Designing a minibinder against the exodeoxyribonuclease VII large subunit

This site on the large subunit of exodeoxyribonuclease VII posed a mixed chemical problem. Its strands displayed aromatic and other nonpolar side chains among acids, bases and polar loops. A binder had to cover the oily surfaces while leaving the neighbouring polar groups either a partner or access to water.

The target sequence was: MADAPDTGRQAVEPDAREILSVPQLNDRIASVVQDTPALNGVRCIGEVTDLHKNSTALYFTLTDGDAELPCMIWANRYREMDADLEDGTKVILEGDIDYWVEGGKIDLKPWEVIVVGDGDKTAAVERLRSELEERGWFGDDNH

The starting binder, with 79 residues and three helices at the interface, was: SRLVEIYRRNMAQMFENLGLGRRLREMEKAGADPEAIRQLRELIERKRAAFDAVDNLPEEEAKEAERIDALAAAGIPIN

All structures, and all judgments of whether a mutation helped, hurt or preserved binding, were computed rather than measured. Each mutant was built from and compared with the reference, meaning the best design up to that point.

The first mutation, M14->V, changed a helix 1 methionine that lay against target Y59, M72 and D107. Its predicted effect was much weaker binding. Valine reached only target Y59, which suggested that a short, branched side chain could not span the surface covered by flexible methionine.

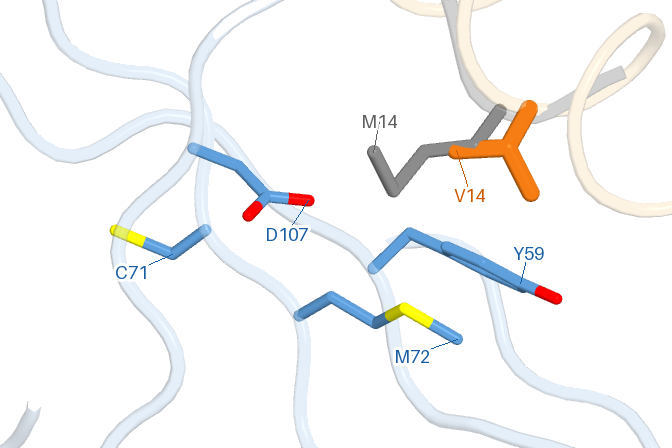
M14->V beside target Y59, M72 and D107, with the old side chain gray, the new one orange and target residues blue. Each close-up shows one of several predicted models, with close polar atoms joined by dashes; the discussion ignores those that don't recur across predictions.

D52->L replaced a helix 2 aspartate that grazed target K53 and N54. In the prediction, it rendered the binder far less potent than the reference. No reliable bound arrangement emerged, so there were no new contacts to read. Leucine may have been too nonpolar for these neighbours.

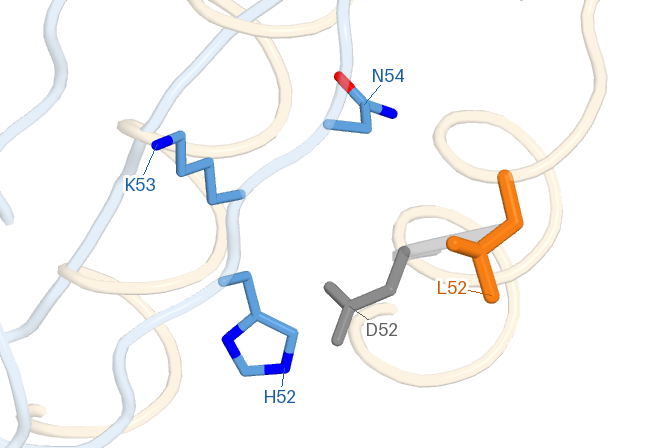
D52->L, laid onto the earlier pose, near target H52, K53 and N54.

In helix 3, A73->S added a hydroxyl to an alanine that only brushed target Q34 and D98. With this mutation applied, computed binding went up, and the mutant became the reference. Serine hydrogen-bonded to target D98, and binder M11 gained contact with target W74. Giving the carboxylate a small donor was the probable benefit.

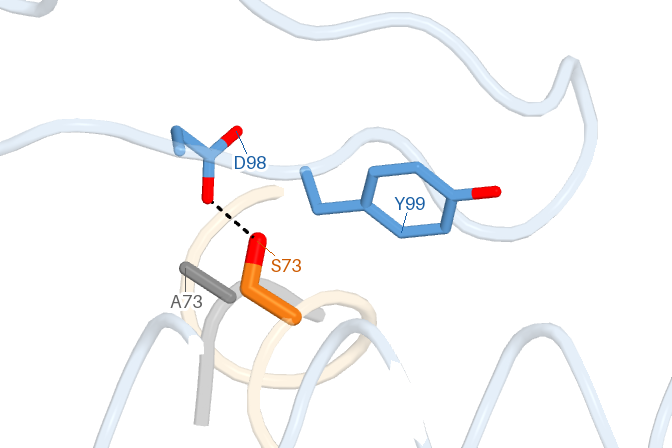
A73->S with target D98 and Y99.

A65->V enlarged a helix 3 residue resting on target W74. The modelled mutant seemed to bind more strongly than the reference and replaced it. Valine met the same tryptophan and perhaps covered it more fully. That apparently outweighed the loss of binder N10's packing and binder D69's hydrogen bond at that ring, and of binder R48's salt bridge to target D87.

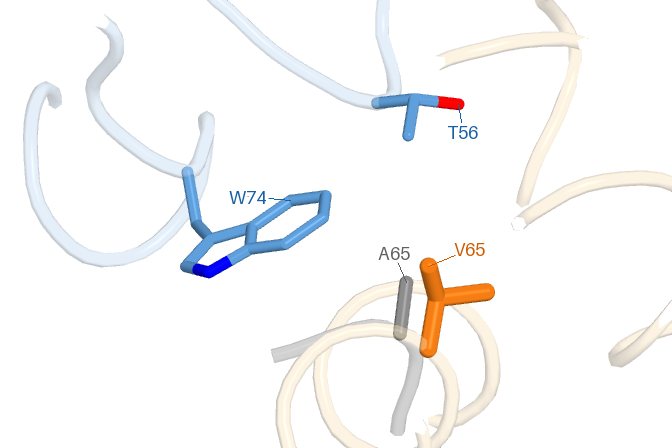
A65->V with target T56 and W74.

A12->I altered a helix 1 alanine at the fringe of target W100. Given this mutation, predicted binding stayed about level, and alanine was retained. Isoleucine settled against the ring, and binder R48 regained its salt bridge to target D87, but the added contacts brought no evident advantage.

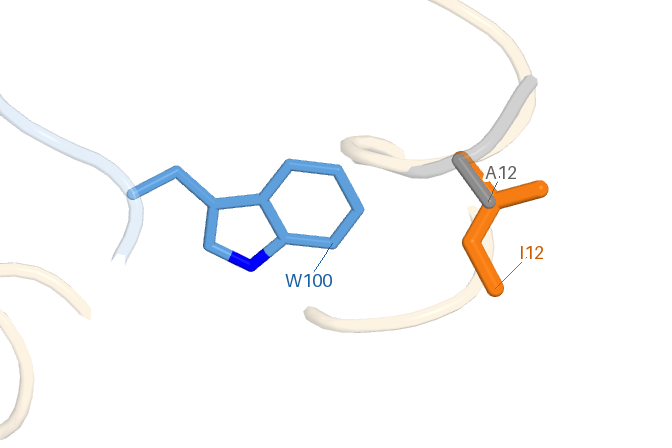
A12->I beside target W100.

D52->S returned to the aspartate lying loosely beside target H52, K53 and N54. Introduced into the reference, it was a predicted improvement for binding and was carried forward. Serine hydrogen-bonded to the backbone of target K53, while binder L18 reached target D50 and binder R48 paired with target D87. Unlike aspartate or leucine, serine appeared to supply a well-placed polar group.

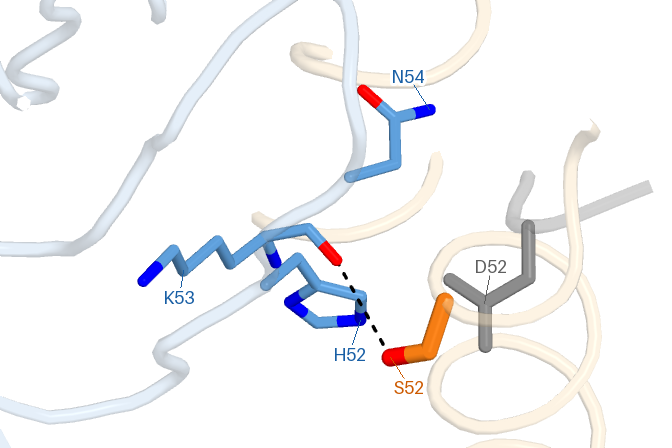
D52->S with target H52, K53 and N54.

R25->K exchanged a helix 1 arginine that formed salt bridges with target D50 and E68. The expected effect was weaker binding, so arginine stayed. Lysine held only target E68, although binder R48 took up target D50 and binder D69 hydrogen-bonded to target W74. Arginine's broad guanidinium group probably joined the two acids better than a single amine could.

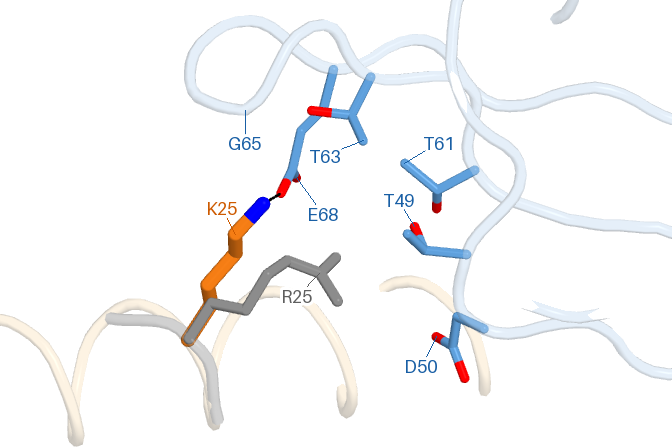
R25->K with nearby target residues, including D50, T61 and E68.

K63->N changed a helix 3 lysine in glancing contact with target N76. It left the binder about as potent as the reference in the calculation and was not adopted. Asparagine hydrogen-bonded to target N76, but binder E66 lost its own bond there, plausibly an even trade. Binder K29 also gained a bond to the backbone of target G65.

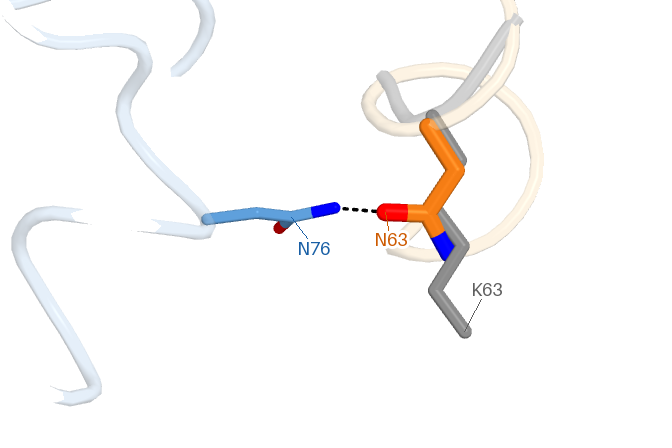
K63->N beside target N76.

The next mutant combined I6->V, K29->R and L71->A. In helix 1, I6 skimmed target T56 and K29 skimmed target G65 and D66, while L71 in helix 3 had no lasting target contact. When all three were applied, predicted binding went down sharply. Of the new residues, only R29 even grazed the target, at G65. Despite some gains elsewhere, binder M11 lost target M72, binder F15 lost target I106, and binder N17 lost its hydrogen bond to target Y59. The mutations may have disturbed the seating of helix 1, though none could be blamed alone.

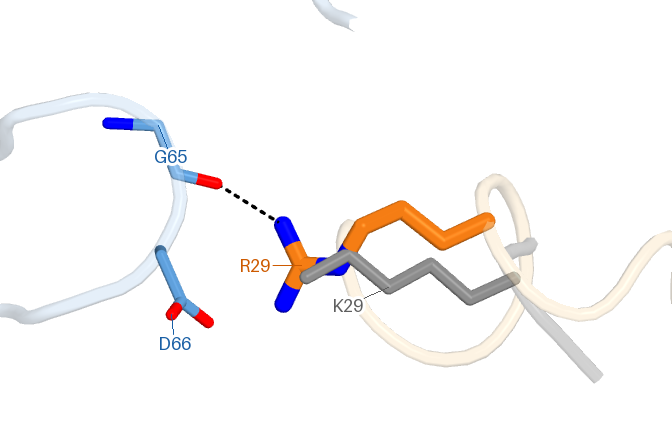
K29->R with target G65 and D66.

N10->M, Q13->M and D55->G also came together. In helix 1, N10 leaned on target T56 and Q13 brushed target Y59, while D55 in helix 2 bonded through its backbone to target S55. This mutant appeared, in the model, to bind more strongly and became the reference. Binder M10 kept the contact with target T56, and binder M13 had no steady partner. Binder G55 bonded to target S55 and T56, the latter backbone to backbone. Among other shifts, binder S52 now bonded to target H52, and binder M14 left target D107. Glycine may have let the main chains approach, but its contribution was not isolated.

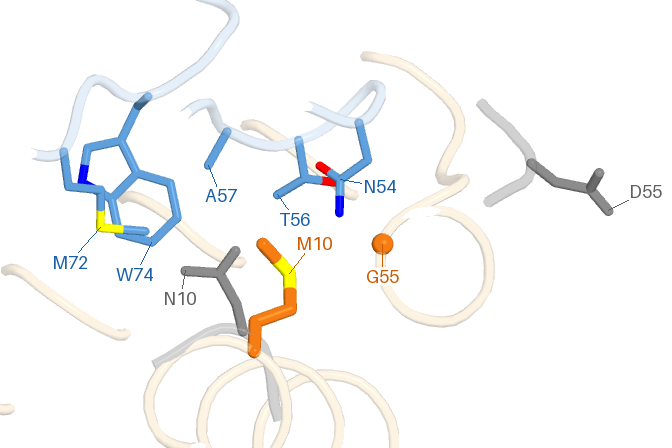
N10->M and D55->G with target residues including N54, T56 and W74.

S52->E replaced the serine that hydrogen-bonded to target H52. With glutamate, computed binding held roughly level, and serine remained. Glutamate preserved the bond and also lay against the histidine. Negative charge was therefore unlikely to have been aspartate's drawback, and the ability to reach a hydrogen-bond partner better fitted all four residues tried here.

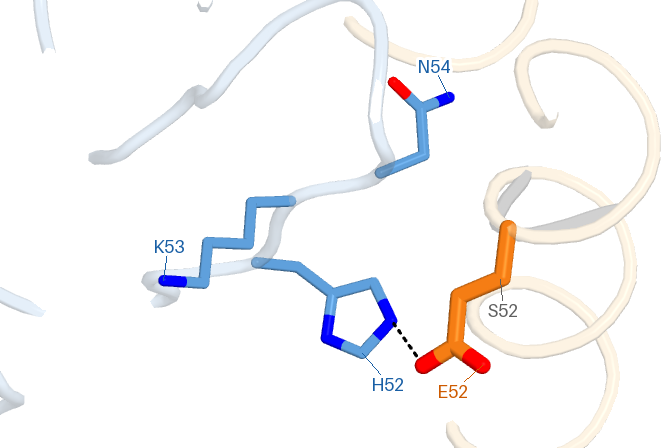
S52->E with target H52, K53 and N54.

A62->S, V65->A and E66->D all fell in helix 3. Binder A62 touched target T56, binder V65 touched target T56 and W74, and binder E66 lay along target W74 while forming a salt bridge with target R77. Together, the mutations were a large predicted setback for binding. None of the replacements held a steady target contact, and the binder shifted position. Shortening two side chains probably loosened this helix, although the three effects could not be separated.

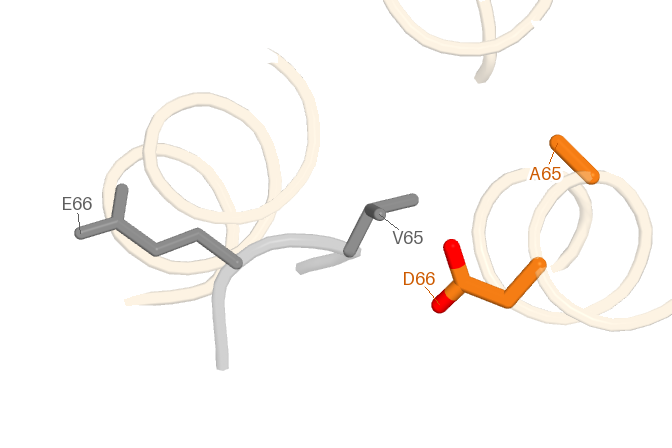
E66->D and V65->A, with the old binder laid onto the new pose and no target residue near enough to draw.

M10->Y put a ring in place of the methionine against target T56. The likely result, as modelled, was weaker binding. Tyrosine touched target T56 and W74, but target T56 lost both its main-chain bond with binder G55 and its contact with binder V65. The rigid ring may have crowded this closely fitted loop.

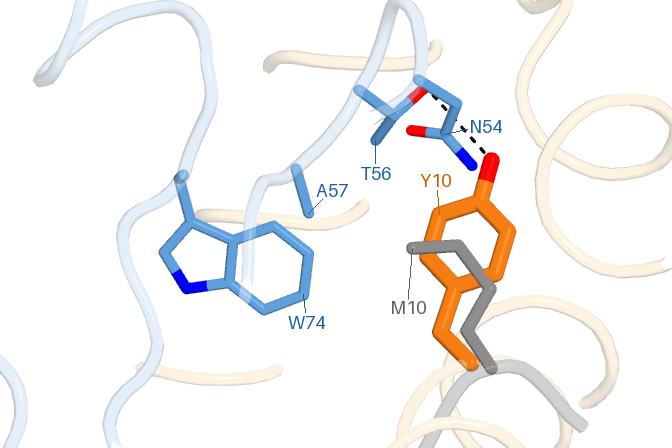
M10->Y with target N54, T56, A57 and W74.

R8->H changed a helix 1 arginine that lay against target E102 in a salt bridge. It was predicted to leave the binder about equally potent and was not kept. Histidine maintained the packing and formed a hydrogen bond instead, suggesting that this glutamate did not require a fully charged partner.

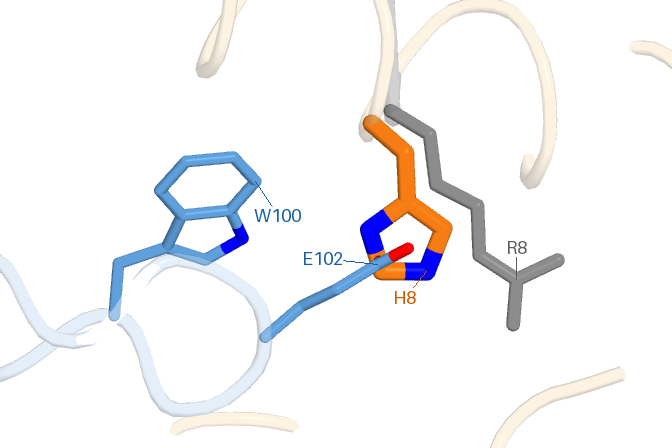
R8->H with target W100 and E102.

F51->R replaced a helix 2 phenylalanine nestled among target H52, K53, N54 and Y59, its backbone bonded to target N54. Once this was applied, expected binding went down steeply. Arginine retained only target H52, adding a hydrogen bond there, and binder N17 and L18 both lost target Y59. The phenyl ring had apparently organized a cluster that a charged, flexible chain could not support.

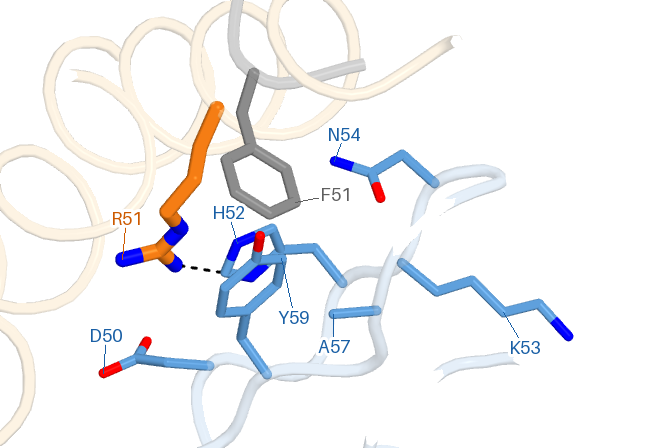
F51->R with target residues including H52, K53, N54 and Y59.

Another mutant carried M14->V, L57->K and E66->Q. Binder M14 had covered target Y59 and M72, the backbone of binder loop residue L57 had bonded to target S55, and binder E66 had engaged target W74 and R77. In the computation it seemed to bind far less strongly than the reference, and it could not be placed with confidence. Valine at position 14 had already been costly alone, and removing the charge facing target R77 may have added to the damage.

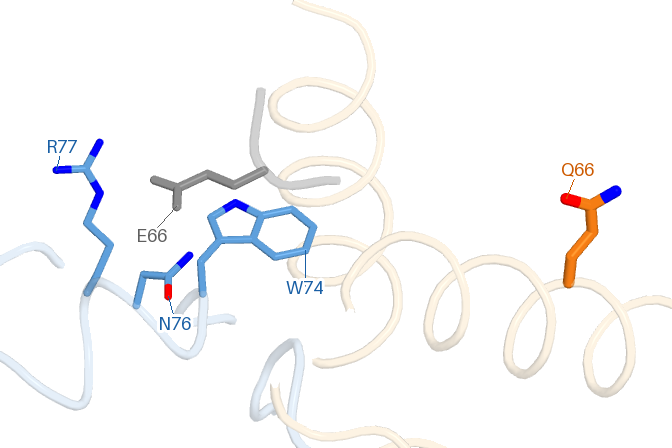
E66->Q, laid onto the earlier pose, near target W74, N76 and R77.

M11->L, F15->V and F51->Y altered three nonpolar residues. In helix 1, M11 touched target M72 and W100, and F15 sat among target P70, W100, K105, I106 and D107. Binder F51 occupied its patch beside target Y59. Given these mutations, predicted binding dropped greatly, and no dependable complex was obtained. Losing the broadly packed ring of binder F15 was a plausible cause, but either other mutation could have contributed.

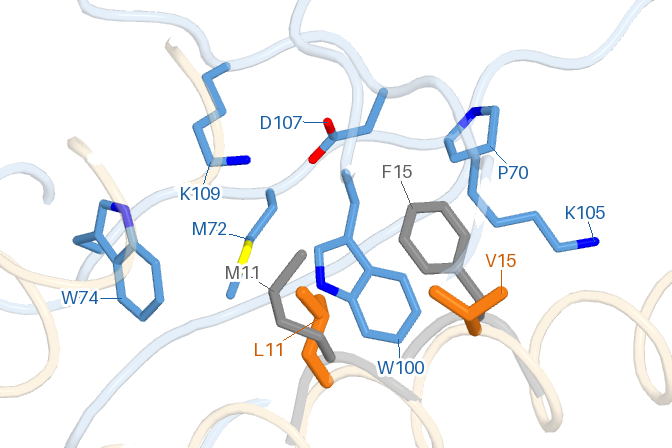
F15->V and M11->L, laid onto the earlier pose, with target residues including P70, M72, W100 and D107.

R22->H changed a helix 1 arginine resting against target E68. In this binder it was computed to be a neutral change for binding, and arginine was kept. Histidine stayed against the glutamate and hydrogen-bonded to it, so either polar side chain seemed adequate.

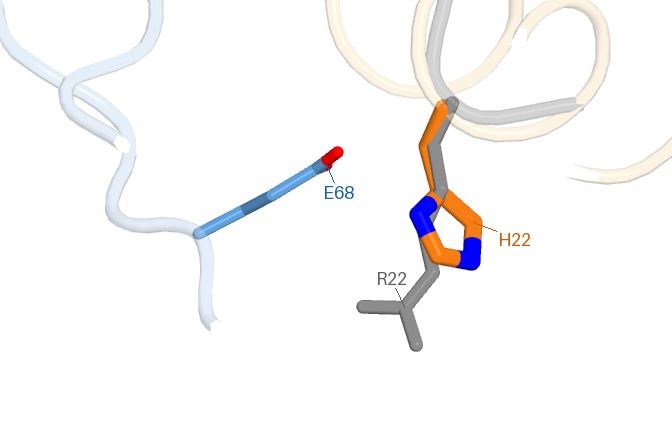
R22->H beside target E68.

The best design overall carried N10->M, Q13->M, D52->S, D55->G, A65->V and A73->S. It was predicted to bind far better than the start, with a confidently modelled interface.

Its sequence was: SRLVEIYRRMMAMMFENLGLGRRLREMEKAGADPEAIRQLRELIERKRAAFSAVGNLPEEEAKEVERIDALASAGIPIN

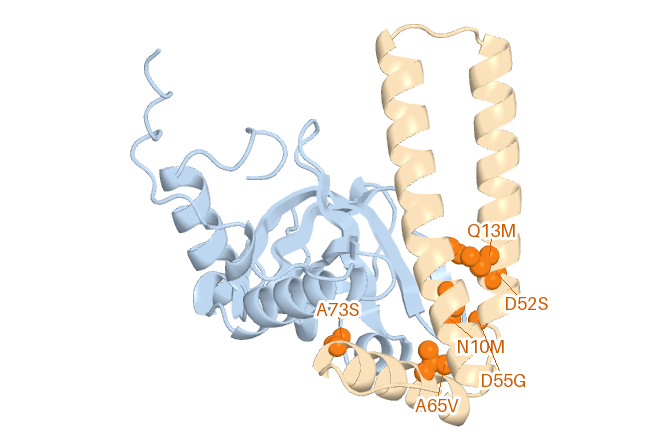
The whole final complex, with the target pale blue, the binder pale orange and side chains that differ from the start as orange spheres.

Taken together, the predictions favored a nonpolar centre built from long or aromatic side chains. Methionine at binder position 14 and phenylalanine at 51, both against target Y59, had the clearest support. Binder M11, F15 and L18 extended that surface toward target P70 and W100, although none was tested alone. Target W74 favored valine over alanine at binder position 65, with binder E66 alongside reaching target R77.

Around this centre, the predictions favored polar groups with suitable reach: arginine at binder position 25 between two target acids, serine or glutamate at 52, and serine at 73. Methionines at 10 and 13 and glycine at 55 were favored as a set, while positions 8, 12, 22 and 63 tolerated the alternatives tried. The choices to avoid were valine at 14, arginine at 51, leucine at 52 and, less severely, lysine at 25 and tyrosine at 10, along with combinations that trimmed the side chains facing the target's tryptophans.